Mutating a nanobody against an archaeal dITP/XTP pyrophosphatase

A tryptophan on a helix is the landmark of this site on an archaeal dITP/XTP pyrophosphatase, an enzyme that clears noncanonical purine nucleotides. Two prolines lie nearby, and lysines and arginines are spread across the rest of the surface. Every structure and binding outcome described here was computed, and none was measured.

Target: MSHANYGKSLIFVTGNPGKAWEVALLLRPFGIGIIPKKLDLIEIQSDNLEEIVRHKAQQAAKILKQPLVVEDSGLFIRALKGFPGPFSSYVLRTIGCSGILKLMEGVHDRAAEFRAVVAFIDPQLHDPVLFHGCVSGQIALQEGARIAGFGFDPIFIPEGFTKPFSEMSTEEKNRVSHRARAFTAFAQWFLQRRTT

Starting nanobody: QVQLVESGGGLAKPGGSLRLSCVATGTDFDIFNMGWYRQAPGKDRELVAEIEDQDDTDYADSVKGRFTISRDDAKNAVYLQMSDLKSEDTAVYYCNIWAVITTSGGDDLGKYWGQGTRVTVSS

Here is the predicted structure of the unmutated complex.
């Protein structure tokens, strides 16, 4: 009765199984199931995650005509003036973790952060609603073991830890990650609206 | 329910080849992603390879250039072609899928494992 028009499940438009699983585990205690959908979307080129995620949300909503979320994220390295940033997927596919580590050889300032932006869109709403999250950390000296995680997780050691994200369980990563913080803000916002 | 059936493990010599197969069966599921993990004695389970679609694969550095993952969506199957096998490839290999399951409580993403198939590389 306190739940609104939205069902127990939420469409998450993503082709990334790591993101889908992290979000599924994160949102389950909120009573939100995750249905990942892969769509062939045009991805705009921008140095602004908010602009990218808004465009992605609007495009997906035109196709699916149902409430949905999308997410865009990136690794921002201070010594590289924010590179790879919003282009993290492209850089991962081309030069990978080993390429980033080569760029960071002999670099003393290893500060970095992961940033995420989540957009919720209901086709009956005019504009998407955005939620942000970030986590500070450092670029490792070498790749960590790939026990879990994905992408640049083997080279990112979050602040307060001595191991990279890739050596954490999904539950451990979800306690501190940029994605978990953004989606937690979304979930808290979403559930309040379902009760009104 | 989703059930995974693995095959293709066994004994190989260094430099040899094996092909692992895994078929997902059941009702009311849609596969999102498929992969292979391995666990050597006394070690944690680690990712070997995963595949989102035919052009979107990822490999552990230790197997790049030697192993190839592929999938056959008509059969709900995933394969791992292992070439140039080394003694450090000795492990139990596990098939893994992510699939959306429809239940009375709604749809949600689940993660499913096979029982494992042993690969032993020795001279």
């Amino acid at each position: 009765m306190s739940h609104a028009n939205y069902g127990k499940s939420l469409i998450f438009v993503t082709g990334n199984p790591g993101k889908a699983w992290e979000v599924a585990l994160l949102l389950r205690p909120f009573g939100i199931g995750i249905i990942p959908k892969k769509l062939d979307l045009i991805e705009i080129q921008s140095d602004n995650l908010e602009e990218i995620v808004r465009h992605k949300a609007q495009q997906a909503a035109k196709i699916l005509k149902q409430p949905l979320v999308v997410e865009d994220s990136g690794l921002f390295i201070r010594a590289l003036k924010g590179f790879p940033g919003p282009f993290s997927s492209y850089v991962l596919r081309t030069i990978g973790c080993s390429g980033i580590l080569k760029l960071m050889e002999g670099v003393h300032d290893r500060a970095a952060e992961f940033r995420a932006v989540v957009a919720f869109i209901d086709p009956q709403l005019h504009d998407p609603v955005l939620f942000h999250g970030c986590v500070s950390g450092q670029i490792a000296l070498q790749e960590g073991a790939r026990i879990a995680g994905f992408g640049f997780d083997p080279i990112f050691i979050p602040e307060g830890f001595t191991k990279p994200f890739s050596e954490m369980s999904t539950e451990e990563k979800n306690r501190v990650s940029h994605r978990a913080r953004a989606f937690t803000a979304f979930a808290q916002w979403f559930l309040q609206r379902r009760t009104t | 329910q989703v059930q995974l059936v693995e095959s293709g493990g066994g004994l190989a010599k260094p430099g040899g080849s094996l092909r692992l197969s895994c078929v997902a069966t059941g009702t009311d599921f849609d596969i999102f992603n498929m992969g292979w993990y391995r666990q050597a004695p006394g070690k944690d389970r680690e990712l070997v390879a995963e595949i989102e679609d035919q052009d979107d694969t990822d490999y552990a550095d230790s197997v790049k250039g030697r192993f190839t993952i592929s999938r056959d969506d008509a059969k709900n199957a995933v394969y791992l072609q292992m070439s140039d096998l080394k003694s450090e490839d000795t492990a139990v290999y596990y098939c893994n899928i992510w699939a959306v399951i429809t239940t009375s409580g709604g749809d949600d993403l689940g993660k499913y494992w096979g029982q494992g198939t042993r690969v032993t590389v020795s001279s």

Numbering is sequential along each chain and follows no antibody scheme. At the start, the nanobody's CDR1 lay against target P17, its CDR3 covered target W21 and the strand around P36, and its CDR2 and framework met target R146. All mutations were in the nanobody, each made on the best design so far, called the parent.

Mutant 1. D107W replaced a CDR3 aspartate that lay against target I35 and hydrogen-bonded through its backbone to target S9. The mutation was predicted to impair binding and was dropped. The tryptophan touched both residues but lost the hydrogen bond, perhaps because so large a ring shifted the loop.

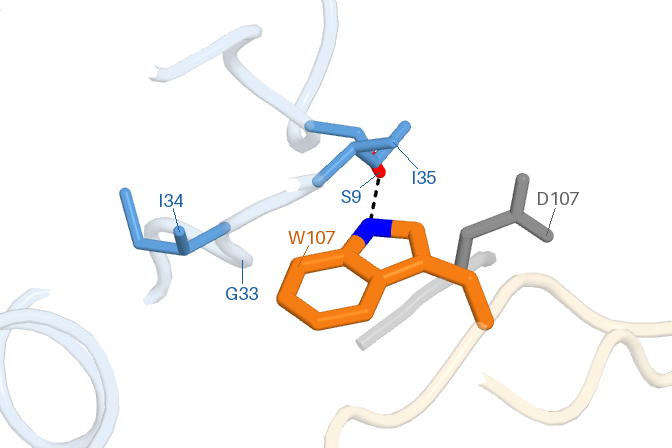
D107W beside target S9, G33, I34 and I35, with the old side chain in gray, the new one in orange and target residues in blue. These views use one predicted model apiece and draw its polar contacts as dashes; the text counts only contacts that most of the models share.

Mutant 2. F32W enlarged a CDR1 ring that rested on target T14, G15, N16, P17, A20 and P36. Computed binding went up, and this mutant became the parent. The tryptophan kept G15, P17 and P36, gave up the others and reached target K38. A broad indole probably suits a surface made of proline rings, exposed backbone and a lysine's aliphatic stem.

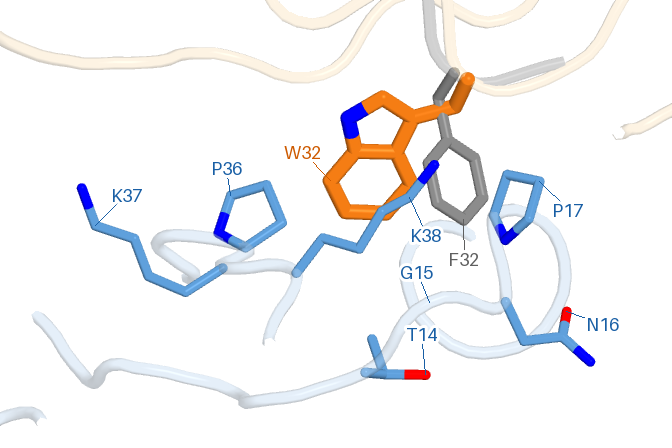
F32W with target T14, G15, N16, P17, P36, K37 and K38, the old binder overlaid on the new pose.

Mutant 3. E52D shortened a CDR2 glutamate that formed a salt bridge with target K38 in the parent. The change was predicted to stabilize the complex and was carried forward. The aspartate had no consistent partner, but its neighbor D53 took over the bridge to K38, and nanobody L109 gained contact with target P17. The benefit may have come from this rearrangement.

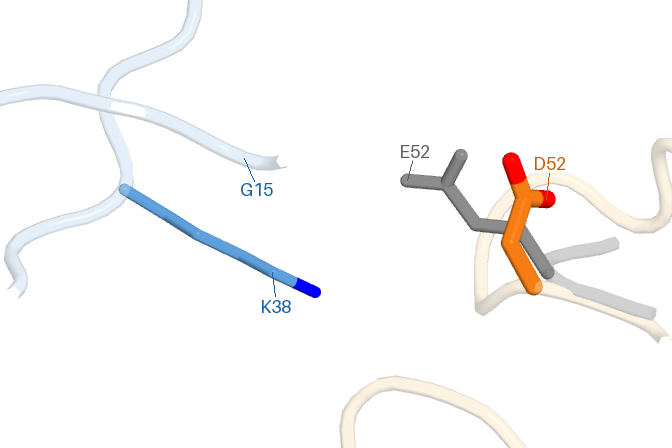
E52D with target G15 and K38.

Mutant 4. N33Y+D107P changed a CDR1 asparagine lying against target P17 and the CDR3 aspartate, which now only grazed target I34, I35 and P36. By the model, this mutant was far less likely to bind, and both mutations were discarded. Y33 still met P17, and P107 touched I35 and made a backbone hydrogen bond to target S9, while nanobody L109 lost P17. Crowding by the tyrosine or stiffening by the proline could have been responsible, and this pair alone could not distinguish them.

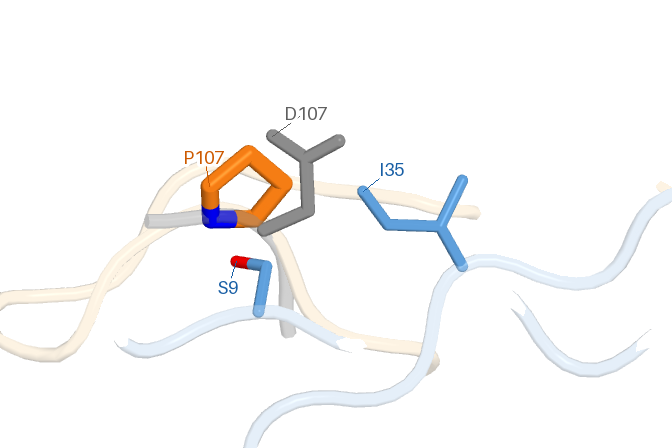
D107P with target S9 and I35, the old binder overlaid on the new pose.

Mutant 5. G110Y put an aromatic ring on a CDR3 glycine that brushed target W21. Computed binding fell sharply, so the glycine stayed. The tyrosine could not be placed with confidence, leaving no contacts to interpret. There may be no room for it, or the loop may need a backbone conformation that glycine adopts more easily.

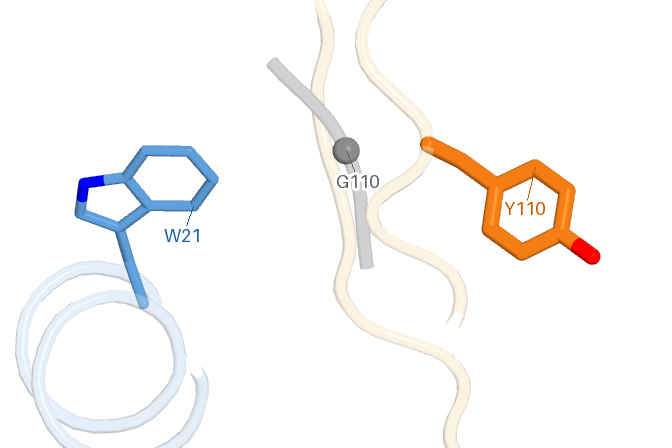
G110Y with target W21.

Mutant 6. D56W+D108A removed two aspartates, one in CDR2 resting against target R93 and one in CDR3 that by now had no stable contact. Together the mutations were predicted to improve binding, and both entered the parent. W56 lay against target L92 and R93 and hydrogen-bonded to the R93 backbone. A108 only skimmed target P36, and nanobody N33 lost target P17. Covering the leucine and arginine with a ring could have helped, as could shedding an unpaired charge, but the credit belongs to the pair.

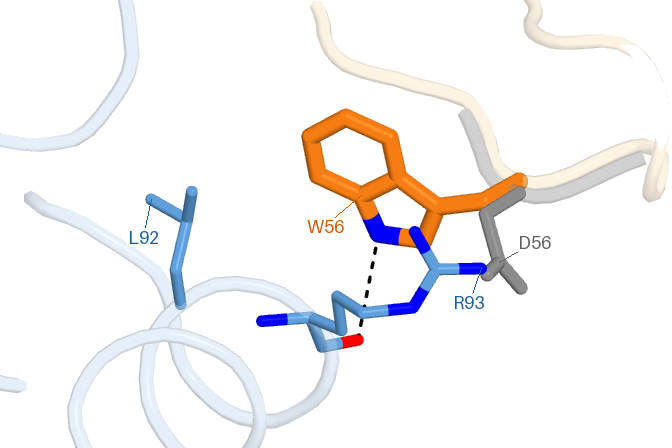
D56W with target L92 and R93.

Mutant 7. W56Q exchanged that new tryptophan, with its hold on target L92 and R93, for a smaller polar side chain. Computed binding stayed about level, and the parent was retained. Glutamine kept contact with R93 but lost L92 and the hydrogen bond, while nanobody N33 regained target P17. The indole's extra contacts therefore seemed dispensable.

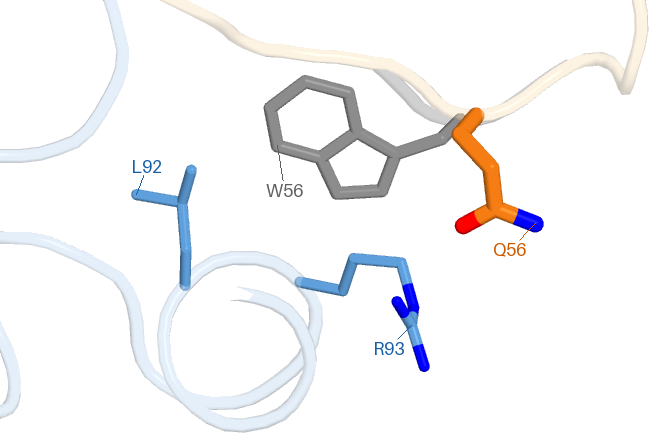
W56Q with target L92 and R93.

Mutant 8. W32F restored the original CDR1 residue in place of a tryptophan that now touched target T14, G15, P17, P36 and K38. This was predicted to destabilize the complex severely, and W32 was kept. Phenylalanine held P17, P36 and K38 but lost T14 and G15. Despite a few new contacts elsewhere, nanobody W56 lost its hydrogen bond to target R93, and framework K64 let go of target S98 and E143. Such distant losses suggest that the larger ring helped seat the whole nanobody.

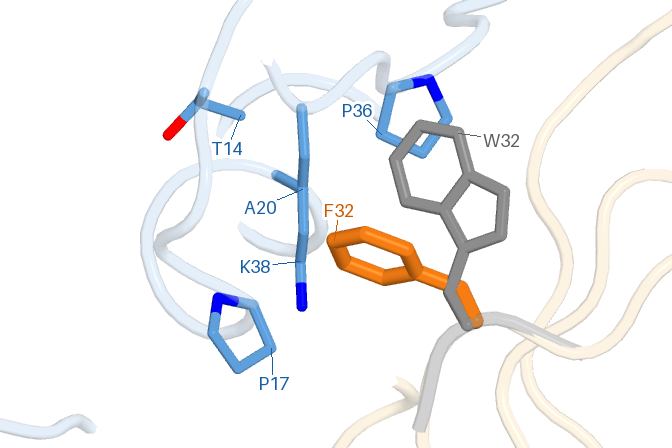
W32F with target T14, P17, A20, P36 and K38, the old binder overlaid on the new pose.

Mutant 9. W98F trimmed a CDR3 tryptophan that sat against target P17 and W21. The complex was predicted to be about as stable as before, and the mutation was not adopted. Phenylalanine preserved both contacts, so a smaller ring apparently sufficed here. Nanobody N33 picked up P17 as L109 lost it, and K64 lost its hydrogen bond to target S98.

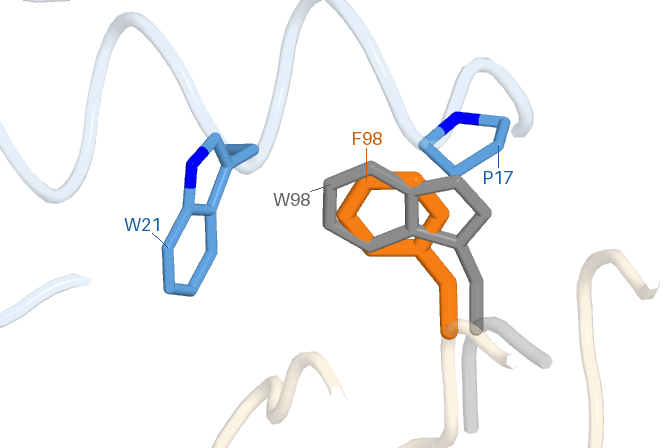
W98F with target P17 and W21.

Mutant 10. D58Y+D107Q removed two salt bridges, from CDR2 to target R146 and from CDR3 to target K37. By the model, binding was about as likely as before, and the parent stood. Y58 lay against R146 and hydrogen-bonded to target E143, while Q107 hydrogen-bonded to K37. Nanobody E50 also formed a bridge to R146. These substitutes probably offset the lost charge pairs.

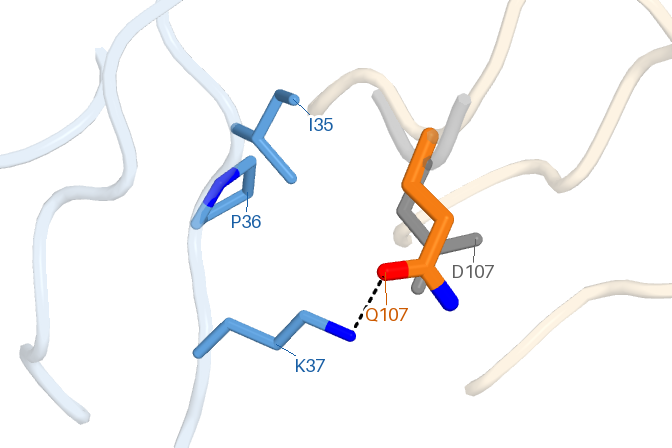
D107Q with target I35, P36 and K37.

Mutant 11. V100I added a methyl group to a CDR3 valine at the edge of contact with target P36. Computed binding hardly moved, so valine remained. Isoleucine reached P36 more fully, but nanobody W32 lost that same proline, so one contact may simply have been traded for another.

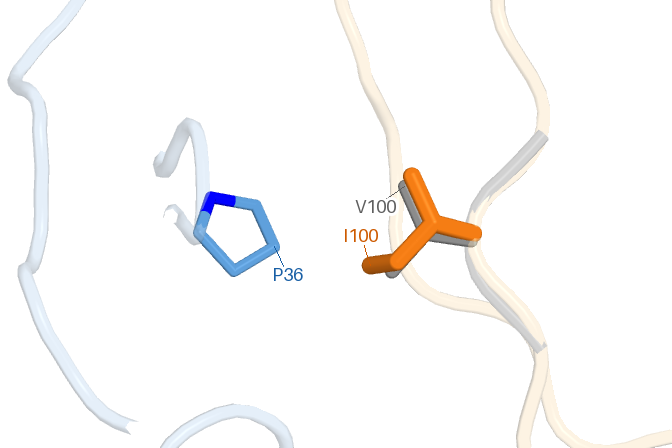
V100I with target P36.

Mutant 12. W32E put an acid in place of the ring spanning target T14, G15, P17, P36 and K38. The mutation was predicted to impair binding greatly and was rejected. Glutamate formed a salt bridge with K38 and still touched P17, but the other three contacts disappeared. As with W32F, nanobody W56 lost its hydrogen bond and K64 lost target S98 and E143. A complementary charge apparently could not replace broad surface coverage.

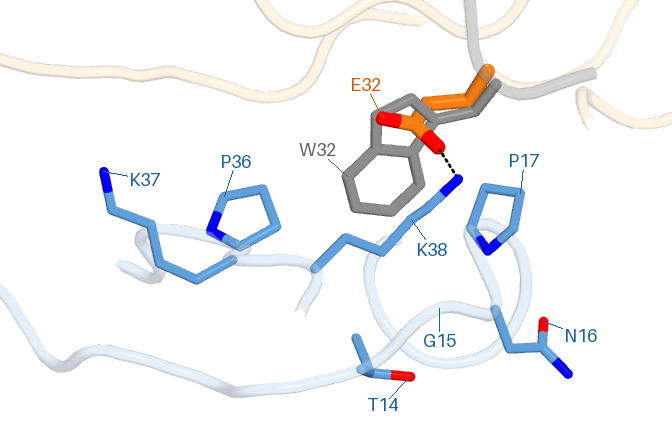
W32E with target T14, G15, N16, P17, P36, K37 and K38.

Mutant 13. W56D+W98I replaced two tryptophans, the first on target L92 and R93 and the second on target P17 and W21. Computed binding went down, and neither mutation was kept. D56 made only glancing contact with R93, and I98 held P17 but not W21. Nanobody L109 moved from P17 to target P36, and D107 lost its bridge to target K37. Since Q56 and F98 had each been tolerated, the cost may have come from an acid at 56, the lack of a ring at 98, or both.

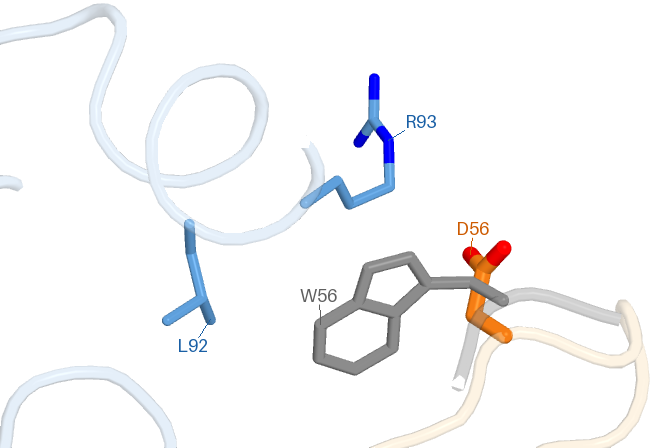
W56D with target L92 and R93.

Mutant 14. D58N neutralized the CDR2 aspartate paired with target R146. No clear change in binding was predicted, and the parent was unchanged. Asparagine hydrogen-bonded to the same arginine, which suggests that a polar partner was enough. Nanobody K64 lost target S98 and E143 here too, so those losses alone seem unlikely to explain the results at position 32.

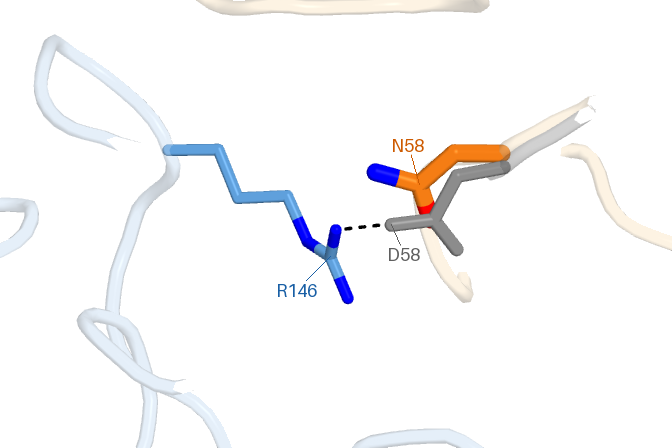
D58N with target R146.

Mutant 15. D107P, now on its own, removed the aspartate bridging to target K37. The mutant was about as likely to bind as the parent, by the model, and was set aside. Proline settled against target I35, and nanobody N33 regained target P17. This points to N33Y as the likelier problem in mutant 4, although the parent had changed in between.

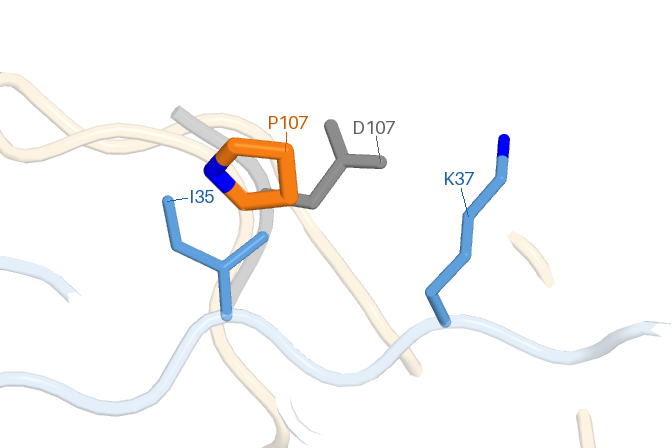
D107P with target I35 and K37.

Mutant 16. D107G removed the same side chain altogether, along with its bridge to target K37. Computed binding held steady, and the aspartate was retained. Glycine made only faint contact with target I34, I35 and P36, implying that the bridge contributed little.

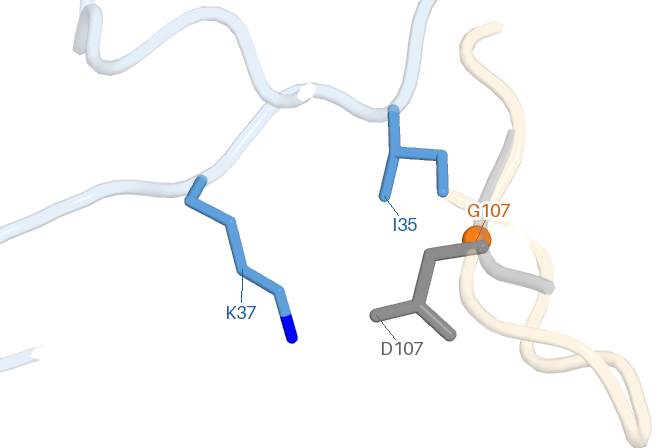
D107G with target I35 and K37.

The best design overall was mutant 6, carrying F32W+E52D+D56W+D108A. It was predicted to bind far better than the starting nanobody, and its interface was modelled with confidence. In that complex, nanobody D52 had also found a salt bridge with target R93.

Final nanobody: QVQLVESGGGLAKPGGSLRLSCVATGTDFDIWNMGWYRQAPGKDRELVAEIDDQDWTDYADSVKGRFTISRDDAKNAVYLQMSDLKSEDTAVYYCNIWAVITTSGGDALGKYWGQGTRVTVSS

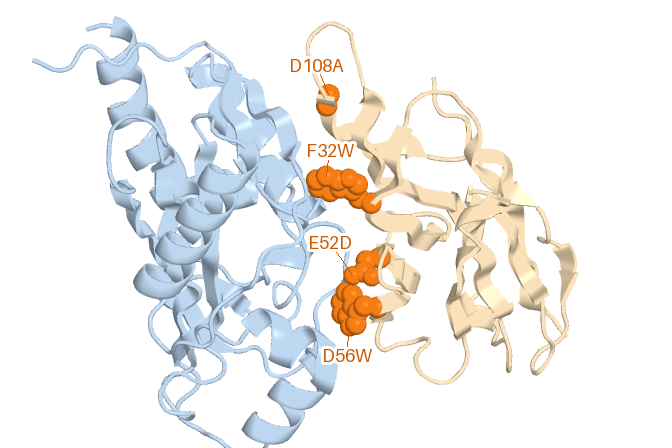
The whole final complex, with the target in pale blue, the nanobody in pale orange and the side chains that differ from the start as orange spheres.

The predictions favored, above all, a tryptophan at nanobody position 32 to cover target T14, G15, P17, P36 and K38, where phenylalanine and glutamate both fell far short. Target P17 and W21 were covered by L109 and by position 98, where either tryptophan or phenylalanine served. Aspartate was preferred to glutamate at 52, with D53 meeting target K38. Tryptophan and glutamine did equally well at 56, beside target R93, in designs carrying A108. Target R146 was held by framework L47 and a polar residue at 58, which did not need a charge, and position 107 accepted several small or medium side chains. The predictions argued against tyrosine at 110, tryptophan at 107, the W56D+W98I combination and, less certainly, tyrosine at 33.